Our target was EthD from Hyphomicrobiales, a protein named for its link to the degradation of ethyl tert-butyl ether.

The target sequence was: MIVRTAFFEGVVRPGNEAAFESLLEDTLIPLWRQFPGAEDVSVLRPTVMDDGAPTYALVLATRYPDLATMDRALSSDIREATREPSNILKSLFDGRVFHVTFNGDDLLAKAG

We started from this helical minibinder: HIDEAFLRRLRSKALRLLRQLLQENEQGGGDAQIQELIAATLRVIRGIMRRIEEYRARRRRGGHHHHSSEEEVRELAEALARITEAYQEYRRSQ

Folding the sequences together gives this model.
């Protein structure tokens, strides 16, 4: 299976916390739930970090059955709808957003 | 005529206004009037997203109309217009 992961590496600038949280919870998360063909969508927030680990505001992980399904999602109206709110969200924090697409194995998928 | 396309256009307008207000806030050093307009715009965006979700839920159930929903959308559009006008007035006073 395929997991496309967005890493929001950085910190929310002081004074922007309310706007960042509101835009994330009220606009972006409802859109992210709607990615076409996604089998799972997870919003991950750091809670326990090793010394020296990068600081993340959040991590978005979206699972697809294959690359073709992911490519259709990235070309969708939902993806287009995330563009402006994502740009605004990025303007509220000091950092960068980067993506890594993983080819993965779900080691527990047959456990039930 | 209120449909999901209208709501998406309203969301785009609200997001553009939010971007402008955030830029004004950064440049003007955090004027309390601008911060109030930012908060109001975020509330309007929240309301728009709720209406989009409700509209989609009704479409799945067979397209039932809720006239209170249409009134709420009009109120959001009016609120956005008032925020826009207040920001334009703020800019003229600067």
């Amino acid at each position: 299976m395929i997991v496309r992961t967005a890493f929001f590496e950085g910190v929310v600038r002081p004074g922007n916390e309310a706007a960042f949280e509101s835009l994330l919870e009220d606009t972006l998360i409802p859109l992210w739930r709607q990615f076409p063909g996604a089998e799972d969508v997870s919003v991950l927030r750091p809670t326990v970090m090793d010394d020296g680990a990068p600081t993340y505001a959040l991590v978005l992980a979206t699972r697809y059955p294959d690359l073709a399904t992911m490519d259709r999602a990235l070309s969708s109206d939902i993806r287009e709808a995330t563009r402006e709110p994502s740009n605004i969200l990025k303007s509220l924090f000091d950092g960068r957003v980067f993506h890594v697409t993983f080819n993965g194995d779900d080691l527990l998928a047959k456990a039930g | 005529h209120i449909d999901e396309a209208f709501l998406r256009r309203l969301r785009s307008k609200a997001l553009r206004l939010l971007r402008q207000l955030l830029q004004e806030n950064e440049q003007g050093g955090g004027d309390a009037q601008i911060q109030e307009l930012i908060a109001a715009t975020l509330r309007v965006i929240r309301g728009i997203m709720r209406r989009i979700e409700e509209y989609r839920a009704r479409r799945r159930r067979g397209g039932h109309h809720h006239h209170s929903s249409e009134e709420e959308v009009r109120e959001l559009a009016e609120a956005l217009a008032r925020i826009t006008e207040a920001y334009q007035e703020y800019r003229r006073s600067q």

The site was mostly helical. One stretch of the target ran from N16 to Q34, another from I78 to L92, and a loop contributed R13. All the structures and binding outcomes here were computed, and none was measured.

In the starting model, the binder's first helix laid L15, L18 and L22 across the target's E84, P85, I88 and L92. The binder's R19 and E26 formed salt bridges with the target's E84 and R13, respectively. From its second helix, L42, R46, M49 and R56 followed the target from A19 to Q34. Each candidate made its swaps on the running best, initially this design.

We began with R to K at position 19 and M to L at position 49. As a result, predicted affinity fell sharply. Lysine lost arginine's salt bridge to the target's E84. Leucine still met the target's T27 and L31 but no longer D26 or P30, perhaps because it is shorter and branched. The binder also shifted, giving up contacts with the target's A19 and Q34. Either swap could have been responsible.

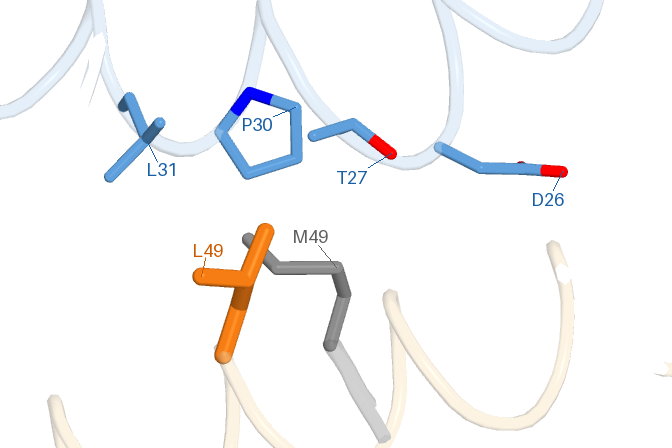
M to L at position 49 beside D26, T27, P30 and L31, with the old side chain gray, the new one orange and target residues blue. These views use one predicted model apiece and draw its polar contacts as dashes; some don't hold up in repeat predictions, and the text doesn't count them.

For A to L at position 40 and E to R at position 78, the model returned essentially unaltered binding. Neither position engaged the target before or after, so the added bulk and reversed charge had no partner there.

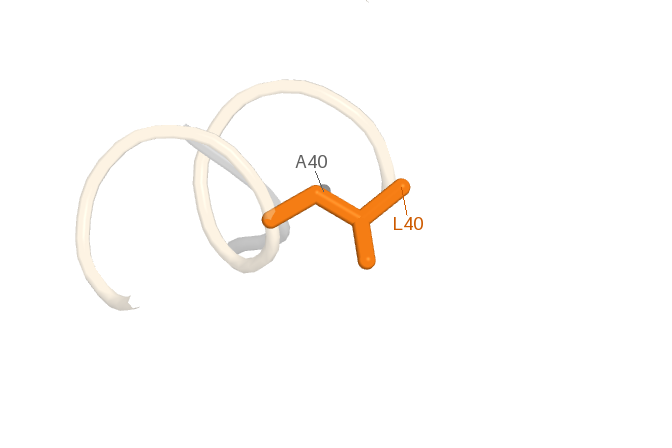
A to L at position 40, with no target residue near enough to draw.

M to F at position 49 with E to V at position 53 was predicted to be strongly affinity-reducing. Methionine had nestled among the target's D26, T27, P30 and L31, while glutamate grazed P30. The variant could not be placed reliably. A rigid ring may have fitted poorly where a flexible chain had been, though valine, which favors helices less, could also have contributed.

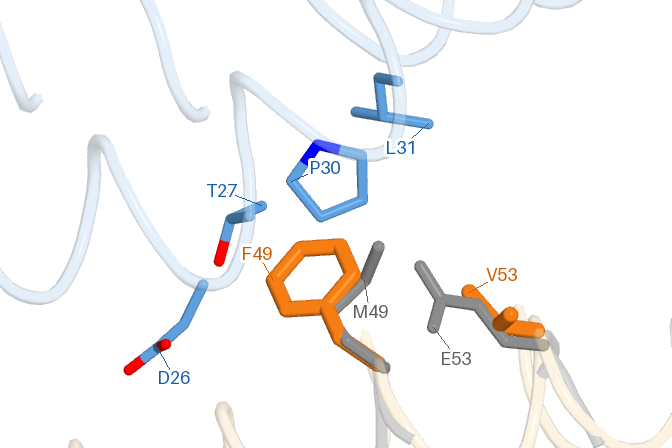
M to F at position 49 and E to V at position 53, laid onto the earlier pose near the target's D26, T27, P30 and L31.

With E to M at position 53 and Y to F at position 87, the binder likely ranked above the running best. Where glutamate had only brushed the target's P30, methionine lay against its Q34. Position 87, in the third helix, stayed clear of the target. A long, uncharged side chain at the edge of the site was a plausible explanation, though the swaps were never separated. Both were carried forward.

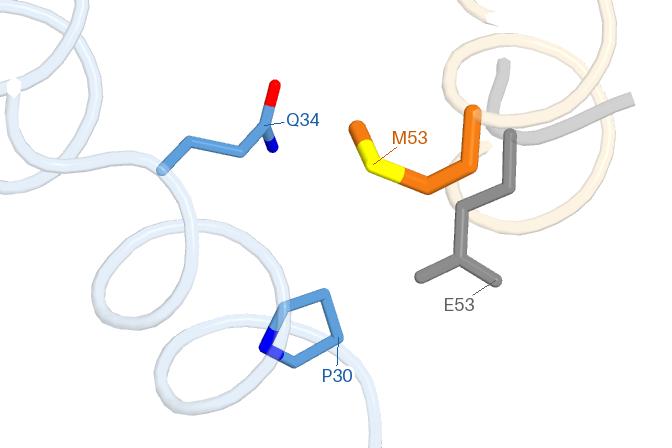
E to M at position 53, with the target's P30 and Q34.

Next came L to I at position 18 and E to K at position 26. The predicted hold on the target was far looser, with no dependable pose. Leucine had rested against the target's I88, and isoleucine branches closer to the backbone. Lysine put a positive charge where glutamate had paired with the target's R13. This candidate alone could not tell us which mattered.

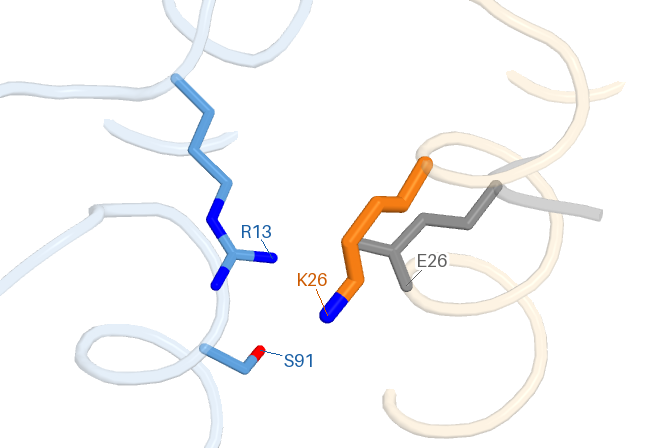
E to K at position 26, with the target's R13 and S91.

Setting L to K at position 42 and R to K at position 60 against the running best, the prediction heavily favored the running best. The variant had no convincing placement. The binder's R60 had made no lasting contact, whereas its L42 had covered the target's A19 and S22. Burying a charge against those small residues was the likelier problem.

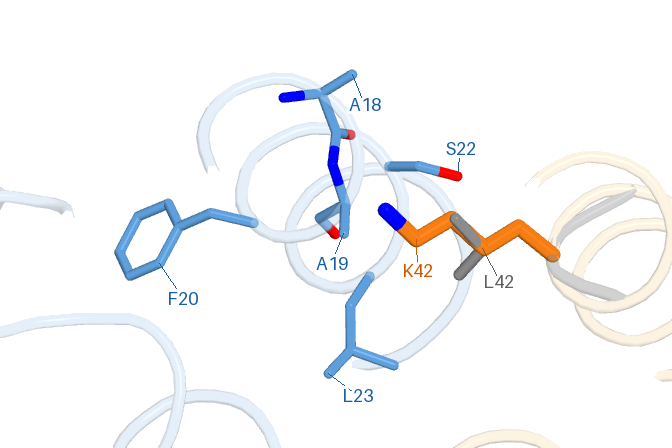
L to K at position 42, laid onto the earlier pose beside the target's A18, A19, F20, S22 and L23.

We then had R to W at position 8 and R to K at position 46, and as a result predicted affinity increased. Tryptophan reached the target's A81, which arginine had not engaged, while lysine kept the contact with the target's D26. The binder's R11 now hydrogen-bonded to the backbone of A81 and leaned on P85, and its L18 met the target's L23, although its M53 left Q34. The broad ring may have helped seat the first helix, but the credit belonged to the pair. Both swaps joined the running best.

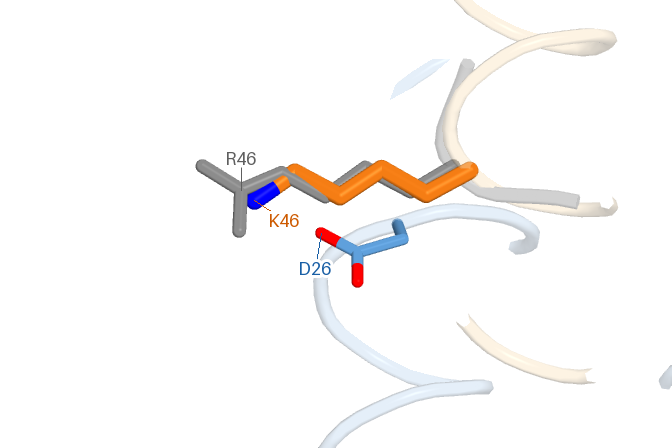
R to K at position 46, with the target's D26.

The model's verdict on I to L at position 45 and L to H at position 80 was little change in binding. Leucine skimmed the target's T27 just as isoleucine had, and position 80 made no contact. The hydrogen bond to the target's Q34 passed from the binder's R56 to its R60.

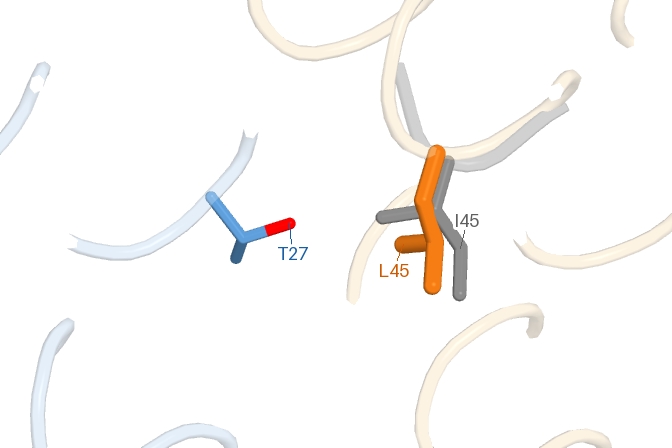
I to L at position 45, with the target's T27.

S to D at position 69 with A to Q at position 86 was predicted to be affinity-neutral. Both sat in the third helix, off the interface. The binder's R56 lost its bond to the target's Q34 at no evident cost.

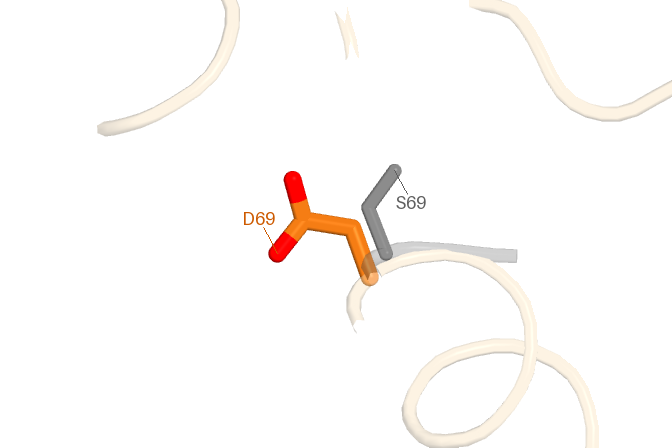
S to D at position 69, with no target residue close enough to show.

With L to M at position 15 and E to K at position 26, the binder was expected to rank alongside the running best. Methionine kept leucine's contacts with the target's E84, P85 and I88 and added L23 and T27. Lysine traded the salt bridge for a like charge near the target's R13. So that bridge seemed dispensable here, casting suspicion on the earlier isoleucine at position 18, although methionine's wider reach might have offset a real penalty.

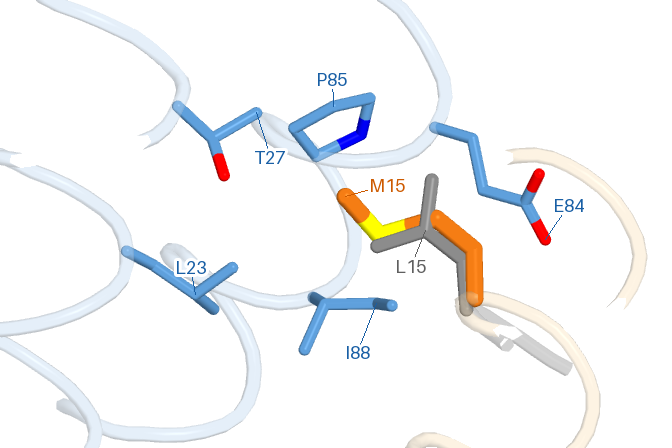
L to M at position 15, among the target's L23, T27, E84, P85 and I88.

Then came Q to E at position 35 and H to P at position 64. The modelled hold was neither tighter nor looser. Neither position engaged the target, and the proline fell in a loop, where it is usually easier to accommodate.

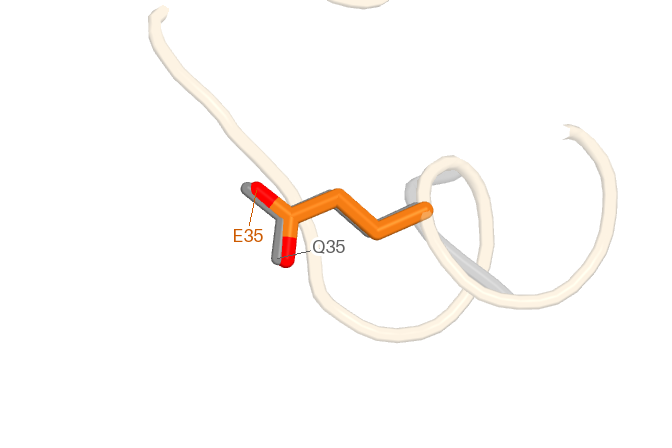
Q to E at position 35, with no target residue within drawing range.

For R to K at position 16 and M to P at position 49 versus the running best, the computed advantage went to the running best by a wide margin. Lysine, like arginine, only grazed the target's E84. Proline kept methionine's contact with the target's L31 but lost T27, and the binder's M53 moved from P30 to Q34. Proline lacks the backbone hydrogen that a helix needs, so it probably disturbed the second helix.

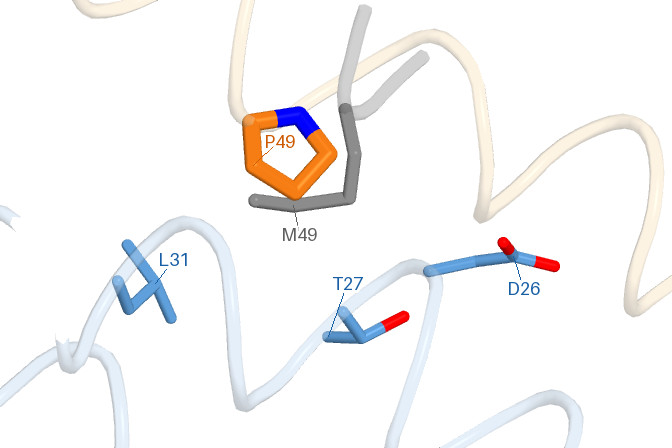
M to P at position 49, with the target's D26, T27 and L31.

As a result of I to E at position 45 and K to A at position 46, predicted affinity decreased. Yet glutamate gained a hydrogen bond and closer contact with the target's T27, and alanine still touched its D26. The contacts did not explain the loss. Possibly it was costly to draw an acid out of water near D26 while removing a neighboring positive charge.

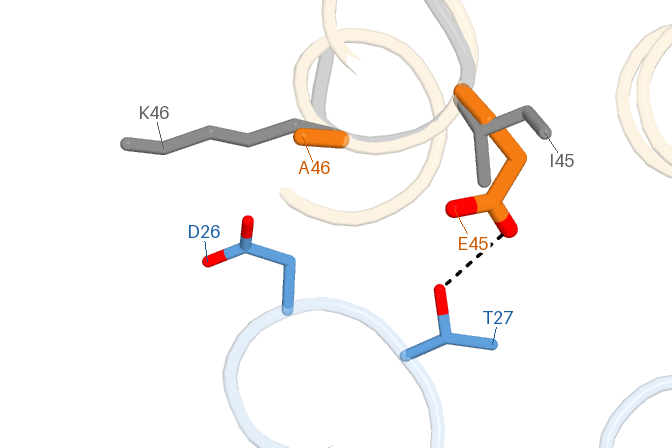
I to E at position 45 and K to A at position 46, with the target's D26 and T27.

For D to T at position 3 and E to R at position 71, the model reported much the same binding. These positions, in the opening loop and third helix, stayed off the target.

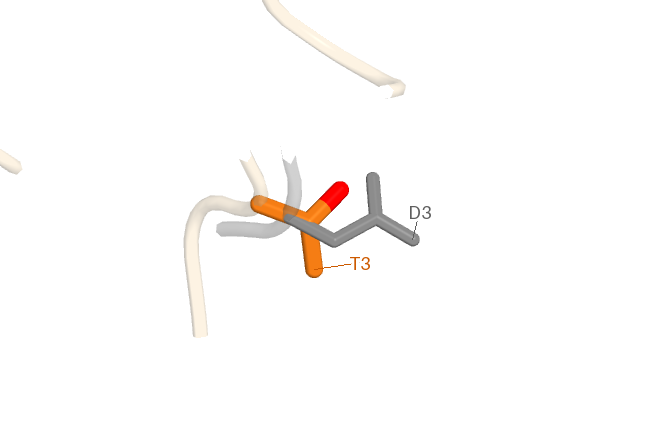
D to T at position 3, with no target residue near enough to appear.

E to R at position 71 with E to R at position 85 was scored as affinity-neutral by the prediction. Both reversed a charge on the third helix, and neither found a partner on the target.

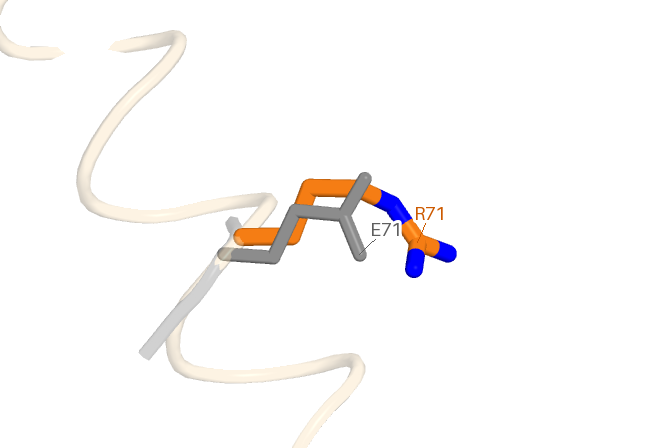
E to R at position 71, with no target residue in range.

With E to R at position 78 and E to A at position 89, the binder likely stood level with the running best. Neither the old acids nor their replacements engaged the target.

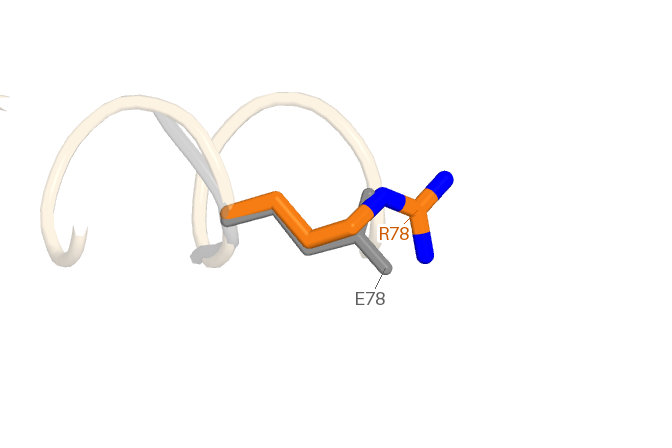
E to R at position 78, with no target residue close enough to draw.

Another candidate carried I to L at position 34 and T to V at position 41. Its predicted grip was about unchanged. Both lay in the second helix without engaging the target, and the binder's R60 again replaced R56 in bonding to the target's Q34.

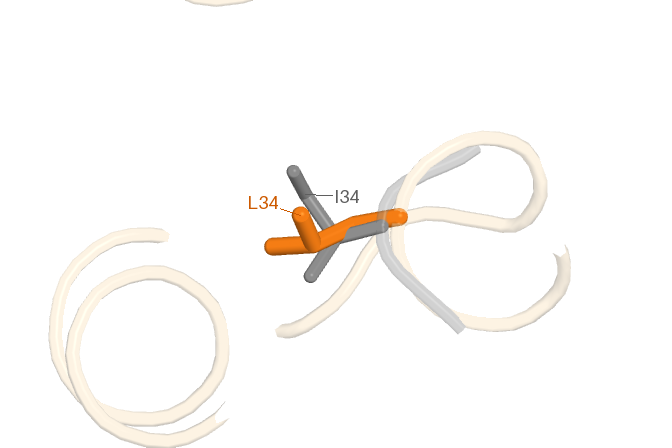
I to L at position 34, with no target residue nearby to show.

K to A at position 46 and R to D at position 60, compared with the running best, gave a predicted tie. Alanine still touched the target's D26, and position 60 made no contact. A positive charge at position 46 therefore seemed optional, which pointed toward glutamate at position 45 in the earlier loss.

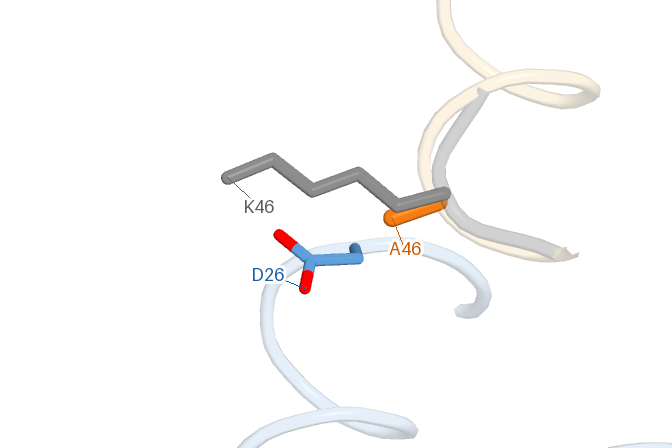
K to A at position 46, with the target's D26.

As a result of R to N at position 11 and L to P at position 42, predicted affinity dropped steeply. The shorter asparagine lost arginine's contacts with the target's A81 and P85. Proline met only the target's S22, where leucine had also covered A19 and L23, and it may have distorted the helix. The binder's L18 also came away from the target's L23 and I88. Both binding helices were affected, so neither swap could be singled out.

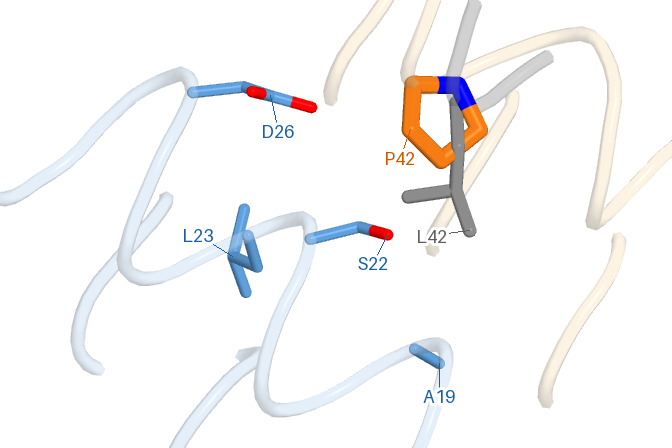
L to P at position 42, with the target's A19, S22, L23 and D26.

The best design overall thus carried R to W at position 8, R to K at position 46, E to M at position 53 and Y to F at position 87. It was predicted to bind far better than the start, with a confidently modelled interface.

Its sequence was: HIDEAFLWRLRSKALRLLRQLLQENEQGGGDAQIQELIAATLRVIKGIMRRIMEYRARRRRGGHHHHSSEEEVRELAEALARITEAFQEYRRSQ

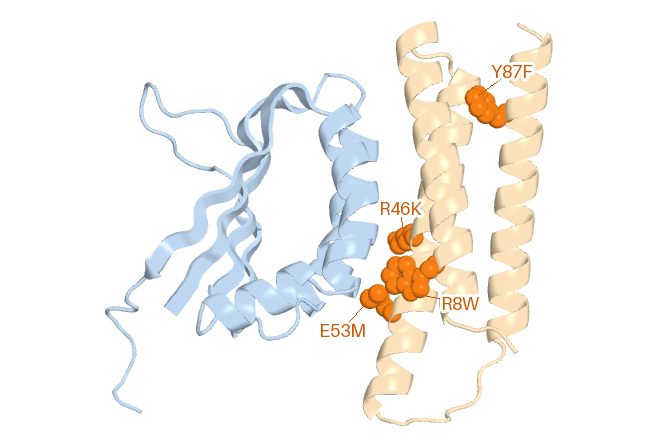
The final complex, with the target pale blue, the binder pale orange and the side chains that differ from the start as orange spheres.

So what did this target want? Mostly through paired swaps, the predictions favored two intact helices presenting nonpolar side chains. On the binder's first helix, that meant W8 against the target's A81, leucine or methionine at position 15 over P85 and I88, and L18 and L22 toward L23, I88 and L92. Long arginines at positions 11 and 19 reached the target's A81 backbone and E84. On the second helix, the predictions favored L42 over the target's A19, S22 and L23, and flexible methionines at positions 49 and 53 by T27, L31 and P30.

They were more relaxed about the charge at position 46, the bond from the binder's R56, the third helix and, alongside methionine at position 15, the salt bridge to the target's R13. They argued against proline in the binding stretch of the second helix, lysine at position 42, an acid at position 45 and replacing the binder's M49, and they counseled caution with isoleucine at position 18 or shorter side chains at positions 11 and 19.